Interviewer: The target is an acylphosphatase from Fusobacterium: MKTYHYIVSGKVQGVGYRFCVGYKLKKLEMRGIIRNLDSGDVEIYLQGEEKKIKDCERYIKLGSPYGKVSNIKKEIVDIKEFSKFNIEY

The starting binder is an antibody Fv: VH: QVQLQESGPGLVKPSETLSLTCTVSGFSITKSGLHWVRQAPGKGLEWLGVIYWVEMPFYNTPFTSRLTISVDTSKNQFSLKLSSVTAADTAVYYCARATSAGLLHWGQGTLVTVSS VL: EIVLTQSPDFQSVTPKEKVTITCRASQSVRKNLHWYQQKPDQSPKLLIKHATTLESGIPSRFSGSGSGTDFTLTINSLEAEDAATYYCQQRINYPLTFGQGTKLEIK

Predicted starting complex, target first:
């Protein structure tokens, strides 16, 4: 199973980032998880239809109204399949 | 100049729906996170929920079954509906807009009393 | 849900005194802790953002400190107009939560 892994840096905690991005990823019927890291970054594991990845990445970059994404590290990993998209708080 | 103003009935009967509107100006309602906060008489502030980008609501846990927040972009308004109200829902209701930090812009508040 | 506990609940104070209000979070909120002032019959007003940064237009007698779970709001020389209720608020996680409030009154 191809899984996209993102580490998102910037003003991304305390600004509604996980909710706004997670909401859009759920609407696109993606699977995975989004969570805060102790570093101040946000971590995303993303699975689903390959044709939707570009749209997902647009939302990951957009974030939330008052957040600011400064960097995204992306890689492809092989991990277990998620059954839904989870927003971890 | 950012402004928010609450409006709606000051008195609502028990079991009915409390309905309030916040009229906004000075910012893009479609690209904002818009909040409702209430304060029962003599009590502290209670966060009710937010709506992002017109369509993404998040409701505080006690209210998930009763609360609806929605946006009317043509009128520059967002609204609160709270169903099945009781006397415990008597409060001053505030609309607010967050920045990248806290809730910077607040309406003046409107008192809603739930009474027979 | 993150619980914020303020101390004290109430304090009677004399003008020109230094006043300290604390806020303790049940889990780390890092720097995502904001302070509000609410005068009688008024809307809350944002005083301090991100634990330590004064909002524009707030007098320099106000200051904030802390990170993680323990935070302090300080008024270095109290003025009569500072009689109000003060709330801390976290925005790191949903639901957003407020402290229970600290009421300051003038002796």
């Amino acid at each position: 199973m191809k899984t996209y892994h993102y580490i998102v840096s910037g003003k991304v905690q305390g600004v509604g980032y996980r909710f706004c991005v997670g909401y859009k990823l759920k609407k696109l019927e993606m699977r995975g998880i989004i969570r805060n890291l102790d570093s101040g970054d946000v971590e995303i594991y993303l699975q689903g239809e390959e044709k939707k990845i570009k749209d997902c990445e647009r939302y990951i970059k957009l974030g939330s109204p008052y957040g600011k994404v400064s960097n995204i590290k992306k890689e492809i990993v092989d991990i277990k399949e998620f059954s839904k998209f989870n927003i971890e708080y | 100049q950012v402004q928010l103003q609450e409006s709606g009935p000051g008195l609502v009967k028990p079991s009915e729906t409390l309905s309030l509107t916040c009229t906004v100006s000075g910012f893009s309602i479609t690209k904002s996170g818009l909040h409702w906060v209430r304060q029962a008489p003599g009590k502290g502030l209670e966060w009710l929920g937010v709506i992002y980008w017109v369509e993404m609501p998040f409701y505080n846990t006690p209210f998930t079954s009763r609360l609806t927040i929605s946006v009317d972009t043509s009128k520059n308004q967002f609204s609160l509906k709270l169903s099945s109200v009781t006397a415990a829902d008597t409060a001053v209701y505030y609309c607010a807009r967050a920045t990248s930090a806290g809730l910077l812009h607040w309406g003046q508040g409107t008192l809603v009393t739930v009474s027979s | 849900e993150i619980v914020l506990t303020q101390s004290p609940d109430f304090q009677s104070v004399t003008p020109k005194e230094k006043v300290t209000i604390t806020c303790r979070a049940s889990q780390s909120v890092r720097k995502n802790l904001h302070w509000y002032q609410q005068k009688p019959d008024q809307s809350p007003k944002l005083l301090i953002k991100h634990a330590t940064t004064l909002e524009s237009g707030i007098p320099s007698r106000f200051s904030g400190s802390g990170s993680g779970t323990d935070f302090t709001l300080t008024i270095n020389s109290l003025e009569a107009e500072d009689a109000a209720t003060y709330y801390c608020q976290q925005r790191i996680n949903y639901p957003l939560t407020f402290g229970q409030g600290t009421k300051l009154e003038i002796k």

Where do they meet?

Designer: The heavy chain covers the target's Phe19, Cys20, Tyr23 and Lys24 on a helix, plus the stretch from Leu62 to Tyr66. The light chain reaches target Gln13, Arg18, Phe19 and Tyr89. Numbering is sequential along each chain, not by an antibody scheme. All structures and binding outcomes here are predicted, not measured. Each mutant is compared with the template, the best design so far.

Interviewer: Does heavy-chain P57T + light-chain N32F improve or worsen binding?

Designer: It improves predicted binding and becomes the template. In CDR-L1, light-chain Asn32 only grazes target Gln13 and Gly14, whereas phenylalanine packs against both, plausibly because glycine leaves room for a flat ring. Heavy-chain position 57 stays peripheral. Elsewhere, light-chain Asn93 gains contact with target Phe19, and heavy-chain Glu55 loses its backbone hydrogen bond to target Tyr23. Neither mutation can take sole credit.

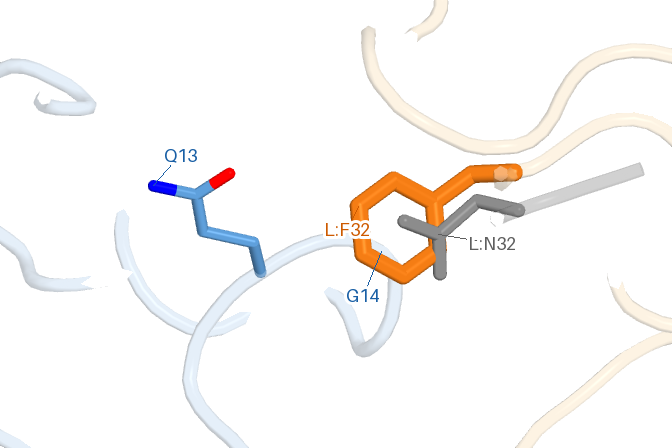
Light-chain N32F beside target Gln13 and Gly14, with the old side chain gray, the new one orange and target residues blue. Dashes in these pictures mark polar contacts in a single prediction; the description keeps to bonds found in a majority of the models.

Interviewer: Should heavy-chain R97L be considered a gain-of-binding mutant?

Designer: No, it loses heavily in predicted binding, and no reliable pose emerges. Heavy-chain Arg97, in CDR-H3, hydrogen-bonds to target Tyr66 in the starting design but only brushes it in this template. That hardly explains so large a loss, so the arginine may also support the loop's shape.

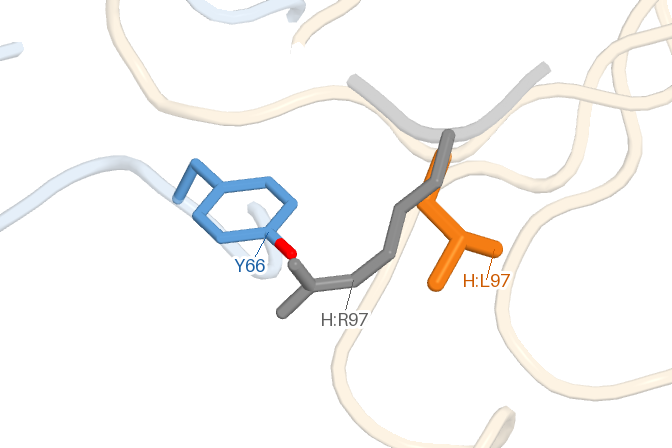
Heavy-chain R97L beside target Tyr66.

Interviewer: Would heavy-chain T57W + light-chain R91Q be worth keeping?

Designer: No, predicted binding declines. Despite its bulk, heavy-chain Trp57 only skims target Tyr23, as threonine does. In CDR-L3, light-chain Arg91 lightly touches target Gly14, Val15 and Tyr66, while the shorter glutamine reaches only Gly14. Heavy-chain Met56 also loses its packing against target Lys24. Either mutation could be responsible.

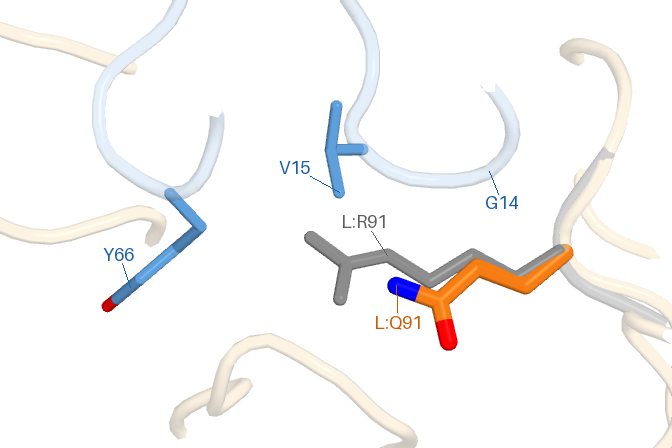
Light-chain R91Q near target Gly14, Val15 and Tyr66.

Interviewer: Would heavy-chain S32T + A101L make the binder better?

Designer: Probably not; it looks worse in the prediction. Heavy-chain position 32, in CDR-H1, stays at the fringe of target Pro65 and Tyr66. In CDR-H3, Ala101 grazes target Gly14, but leucine finds no stable contact. The added bulk seems to buy no packing, and a new hydrogen bond from light-chain Arg30 to the backbone of target Leu37 does not rescue the mutant.

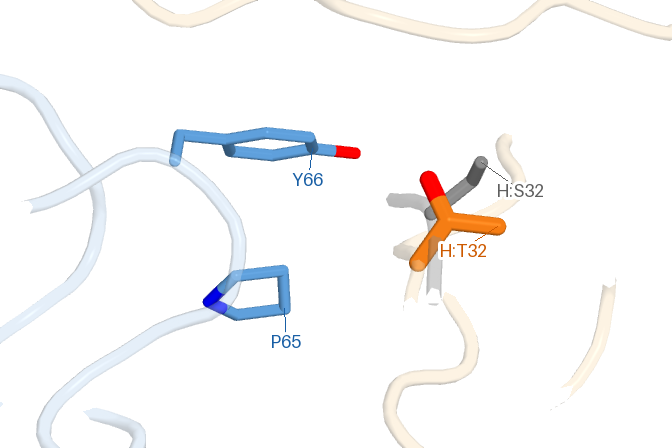
Heavy-chain S32T near target Pro65 and Tyr66.

Interviewer: True or false: heavy-chain F58E + R97L changes binding very little.

Designer: False; predicted binding deteriorates sharply, with no dependable pose. Heavy-chain Phe58, in CDR-H2, rests against target Phe19 and Tyr23, an aromatic patch that would probably suit a carboxylate poorly. But R97L is already very damaging alone, so the cost of F58E is unknown.

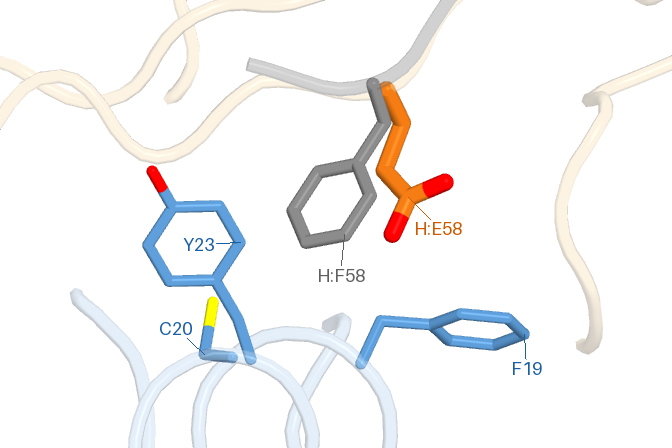
Heavy-chain F58E laid onto the template's pose, with target Phe19, Cys20 and Tyr23.

Interviewer: Can you tell me whether heavy-chain W53Y improves or worsens binding?

Designer: It improves modelled binding, so it joins the template. In CDR-H2, tryptophan packs against target Cys20, Leu62, Ser64 and Pro65. Tyrosine gives up Cys20, keeps the others and hydrogen-bonds to the Ser64 backbone. A smaller ring with a hydroxyl seems to suit this mix of nonpolar surface and accessible backbone. Heavy-chain Glu55 also regains its bond to target Tyr23 and adds a salt bridge with Lys27. Light-chain Arg91 settles against target Val15, although light-chain Asn93 loses its packing against target Phe19.

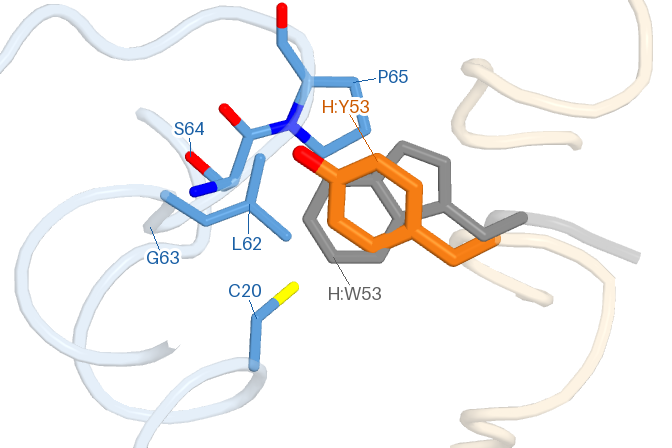
Heavy-chain W53Y with target Cys20 and Leu62 through Pro65.

Interviewer: Does heavy-chain K31Y + E55Y count as a gain-of-binding mutant?

Designer: No, it is predicted to lose binding. Heavy-chain Tyr55 still lies against target Tyr23, but the backbone hydrogen bond goes, as do glutamate's salt bridges with target Lys24 and Lys27. Heavy-chain position 31 remains marginal, near target Pro65, and packing shifts around CDR-H2. Losing an acid beside two lysines is a plausible cause, though it is not isolated.

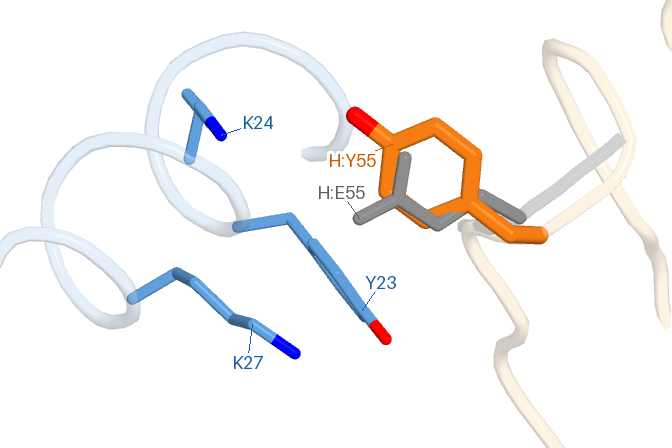
Heavy-chain E55Y facing target Tyr23, Lys24 and Lys27.

Interviewer: If heavy-chain Y52K + light-chain R30H were adopted, would it be worth keeping?

Designer: No, computed binding falls steeply, and the antibody cannot be placed with confidence. In the template, heavy-chain Tyr52 packs against target Cys20 and Pro65. Light-chain Arg30 hydrogen-bonds to target Gln13 and the backbone of Asp38, against which it also packs. Lysine may bring an unwelcome positive charge, or histidine may lack the reach, but without a pose these remain guesses.

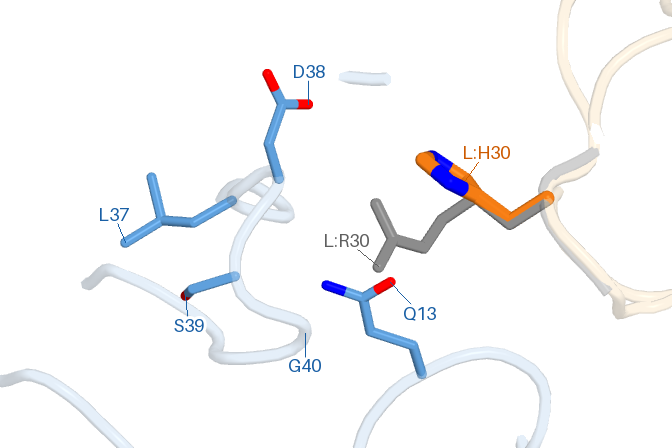
Light-chain R30H laid onto the template's pose, with target Gln13 and Leu37 through Gly40.

Interviewer: Would heavy-chain E55D + light-chain N93D make a better binder?

Designer: Probably not; the prediction is far worse. The shorter heavy-chain Asp55 keeps the backbone bond to target Tyr23 but loses the packing there and both lysine salt bridges. In CDR-L3, light-chain Asp93 stays against target Tyr89 and turns asparagine's hydrogen bond with target Arg18 into a salt bridge. A new charge pair does not guarantee a gain, since a carboxylate is costly to take out of water.

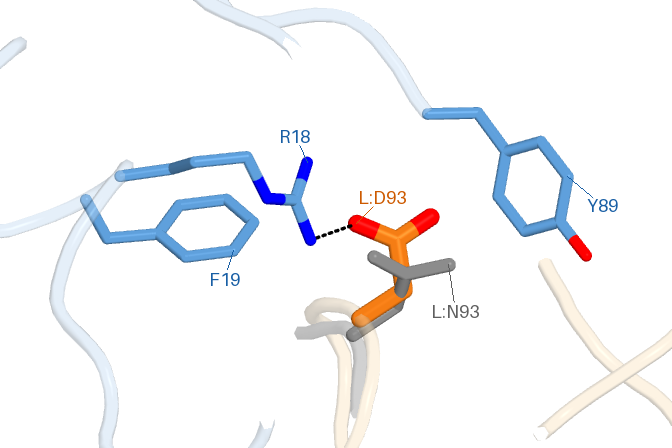
Light-chain N93D with target Arg18, Phe19 and Tyr89.

Interviewer: True or false: heavy-chain Y52E + S100D leaves binding much as it is.

Designer: False; predicted binding improves greatly, and both mutations enter the template. In CDR-H3, heavy-chain Ser100 only brushes target Gly14, Val15 and Tyr66, whereas aspartate packs against Tyr66 and forms a salt bridge with target Lys11. Heavy-chain Glu52 keeps tyrosine's contacts with target Cys20 and Pro65. Light-chain Arg91 gains packing against target Gly14, while light-chain Arg30 loses it at target Asp38. The salt bridge is conspicuous, but this pair cannot show which mutation matters.

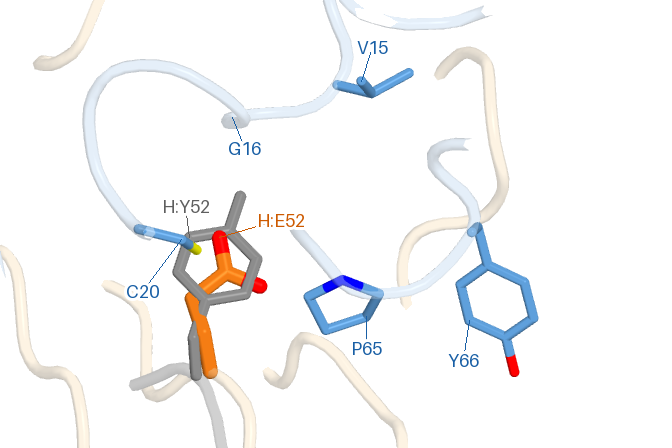
Heavy-chain Y52E among target Val15, Gly16, Cys20, Pro65 and Tyr66.

Interviewer: Does light-chain R91D improve or worsen binding?

Designer: It worsens predicted binding. The long arginine lies against target Gly14 and Val15, which aspartate scarcely reaches. Heavy-chain Asp100 also loses its packing against target Tyr66, though heavy-chain Ala98 gains contacts there. Both shorter replacements, glutamine and aspartate, appear in poorer mutants, suggesting that reach or positive charge matters.

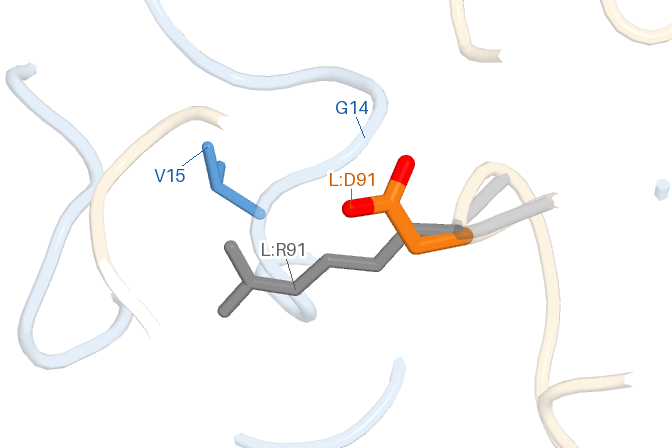
Light-chain R91D beside target Gly14 and Val15.

Interviewer: Should heavy-chain E52F be considered a gain-of-binding mutant?

Designer: No, the predicted loss is large. Phenylalanine keeps the contacts with target Cys20 and Pro65 and even adds Tyr66. However, heavy-chain Arg97 loses the hydrogen bond it makes to that tyrosine in this template, and light-chain Arg91 no longer packs against target Gly14 and Val15. The ring may disturb a neighbouring arrangement that glutamate accommodates.

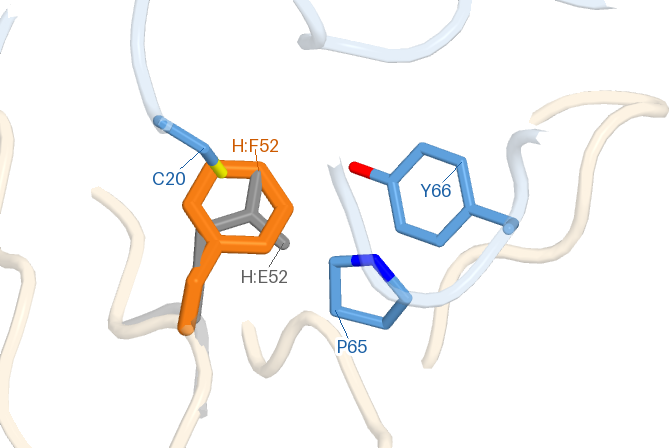
Heavy-chain E52F with target Cys20, Pro65 and Tyr66.

Interviewer: Is heavy-chain Y53I + T99V worth keeping?

Designer: No, modelled binding declines severely. Heavy-chain Ile53 holds only target Pro65, losing tyrosine's packing against Leu62 and Ser64 and its hydrogen bond. Heavy-chain Thr99 grazes target Tyr66, while valine has no lasting contact. That target tyrosine also changes partners, from heavy-chain Arg97 to heavy-chain Gly33 and Glu52. Isoleucine probably cannot replace the ring and hydroxyl, though T99V may contribute.

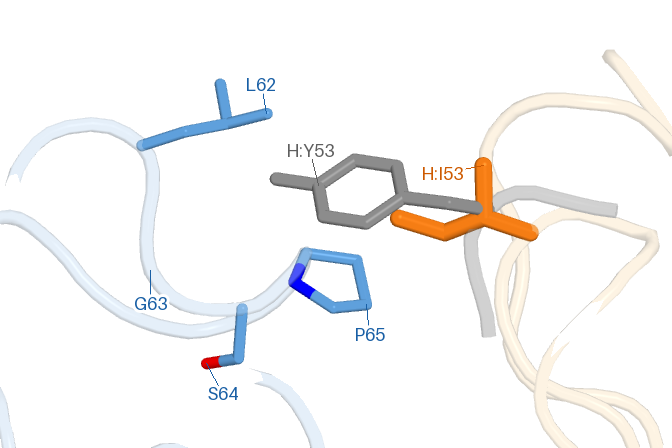
Heavy-chain Y53I along target Leu62 through Pro65.

Interviewer: Would heavy-chain E55D + D100S make the binder better?

Designer: Probably not; predicted binding looks about the same, and the template stays. Heavy-chain Asp55 keeps the backbone bond to target Tyr23 and the Lys24 salt bridge, but loses the Tyr23 packing and the Lys27 bridge. Heavy-chain Ser100 still packs against target Tyr66, without the Lys11 bridge. Unless the mutations offset each other, those two bridges appear dispensable. That points indirectly to heavy-chain Y52E for the earlier large gain, and to light-chain N93D for the loss when paired with E55D, although the templates differ.

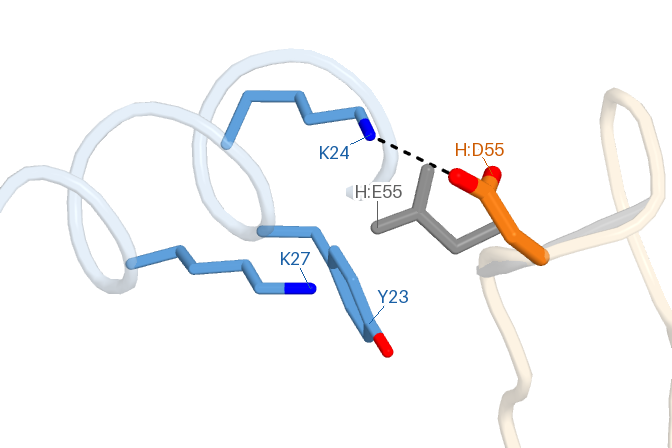
Heavy-chain E55D facing target Tyr23, Lys24 and Lys27.

Interviewer: True or false: heavy-chain K31V + light-chain N93R changes binding very little.

Designer: False; computed binding deteriorates badly, leaving no trustworthy pose. Heavy-chain Lys31 only skims target Pro65 and Tyr66, whereas light-chain Asn93 hydrogen-bonds to target Arg18 and packs against Phe19 and Tyr89. Arginine there could crowd the site and repel target Arg18, but a role for K31V cannot be excluded.

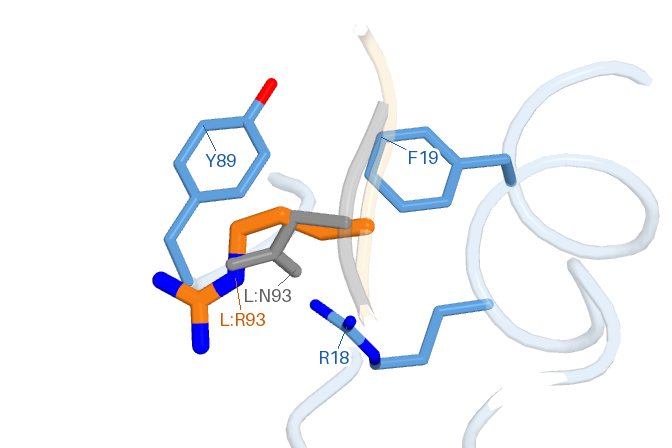
Light-chain N93R laid onto the template's pose, with target Arg18, Phe19 and Tyr89.

Interviewer: Which design comes out best overall?

Designer: The one carrying heavy-chain Y52E + W53Y + P57T + S100D and light-chain N32F. It is predicted to bind far better than the start, with a confidently modelled interface: VH: QVQLQESGPGLVKPSETLSLTCTVSGFSITKSGLHWVRQAPGKGLEWLGVIEYVEMTFYNTPFTSRLTISVDTSKNQFSLKLSSVTAADTAVYYCARATDAGLLHWGQGTLVTVSS VL: EIVLTQSPDFQSVTPKEKVTITCRASQSVRKFLHWYQQKPDQSPKLLIKHATTLESGIPSRFSGSGSGTDFTLTINSLEAEDAATYYCQQRINYPLTFGQGTKLEIK

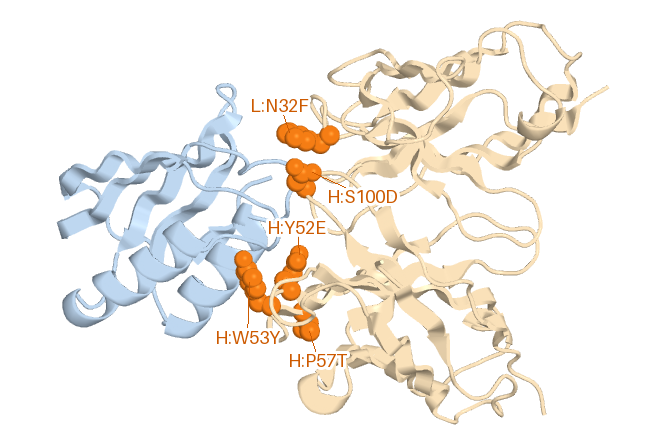
The whole final complex, with the target pale blue, the binder pale orange and side chains that differ from the start as orange spheres.

Interviewer: What does this target want from a binder?

Designer: In the heavy chain, the predictions favor glutamate at 52 against target Cys20 and Pro65, tyrosine at 53 bonding to the target's Ser64 backbone, and arginine at 97 beside target Tyr66. In the light chain, they favor a long arginine at 91 over target Gly14 and Val15. Single mutations support each of these choices.

With less certainty, they favor an acid at heavy-chain 55 facing target Lys24, a ring at light-chain 32 over target Gln13 and Gly14, and a small neutral amide at light-chain 93 beside target Arg18. Heavy-chain Met56 and Phe58 and light-chain Tyr94 supply nonpolar packing along the target's helix, and light-chain Arg30 bonds to target Gln13. Heavy-chain 100 appears to accept aspartate or serine.

The predictions argue against phenylalanine at heavy-chain 52, leucine at heavy-chain 97, aspartate at light-chain 91 and, more tentatively, either charge at light-chain 93. Extra bulk at the rim, at heavy-chain 31, 57 or 101, shows no benefit in these combinations.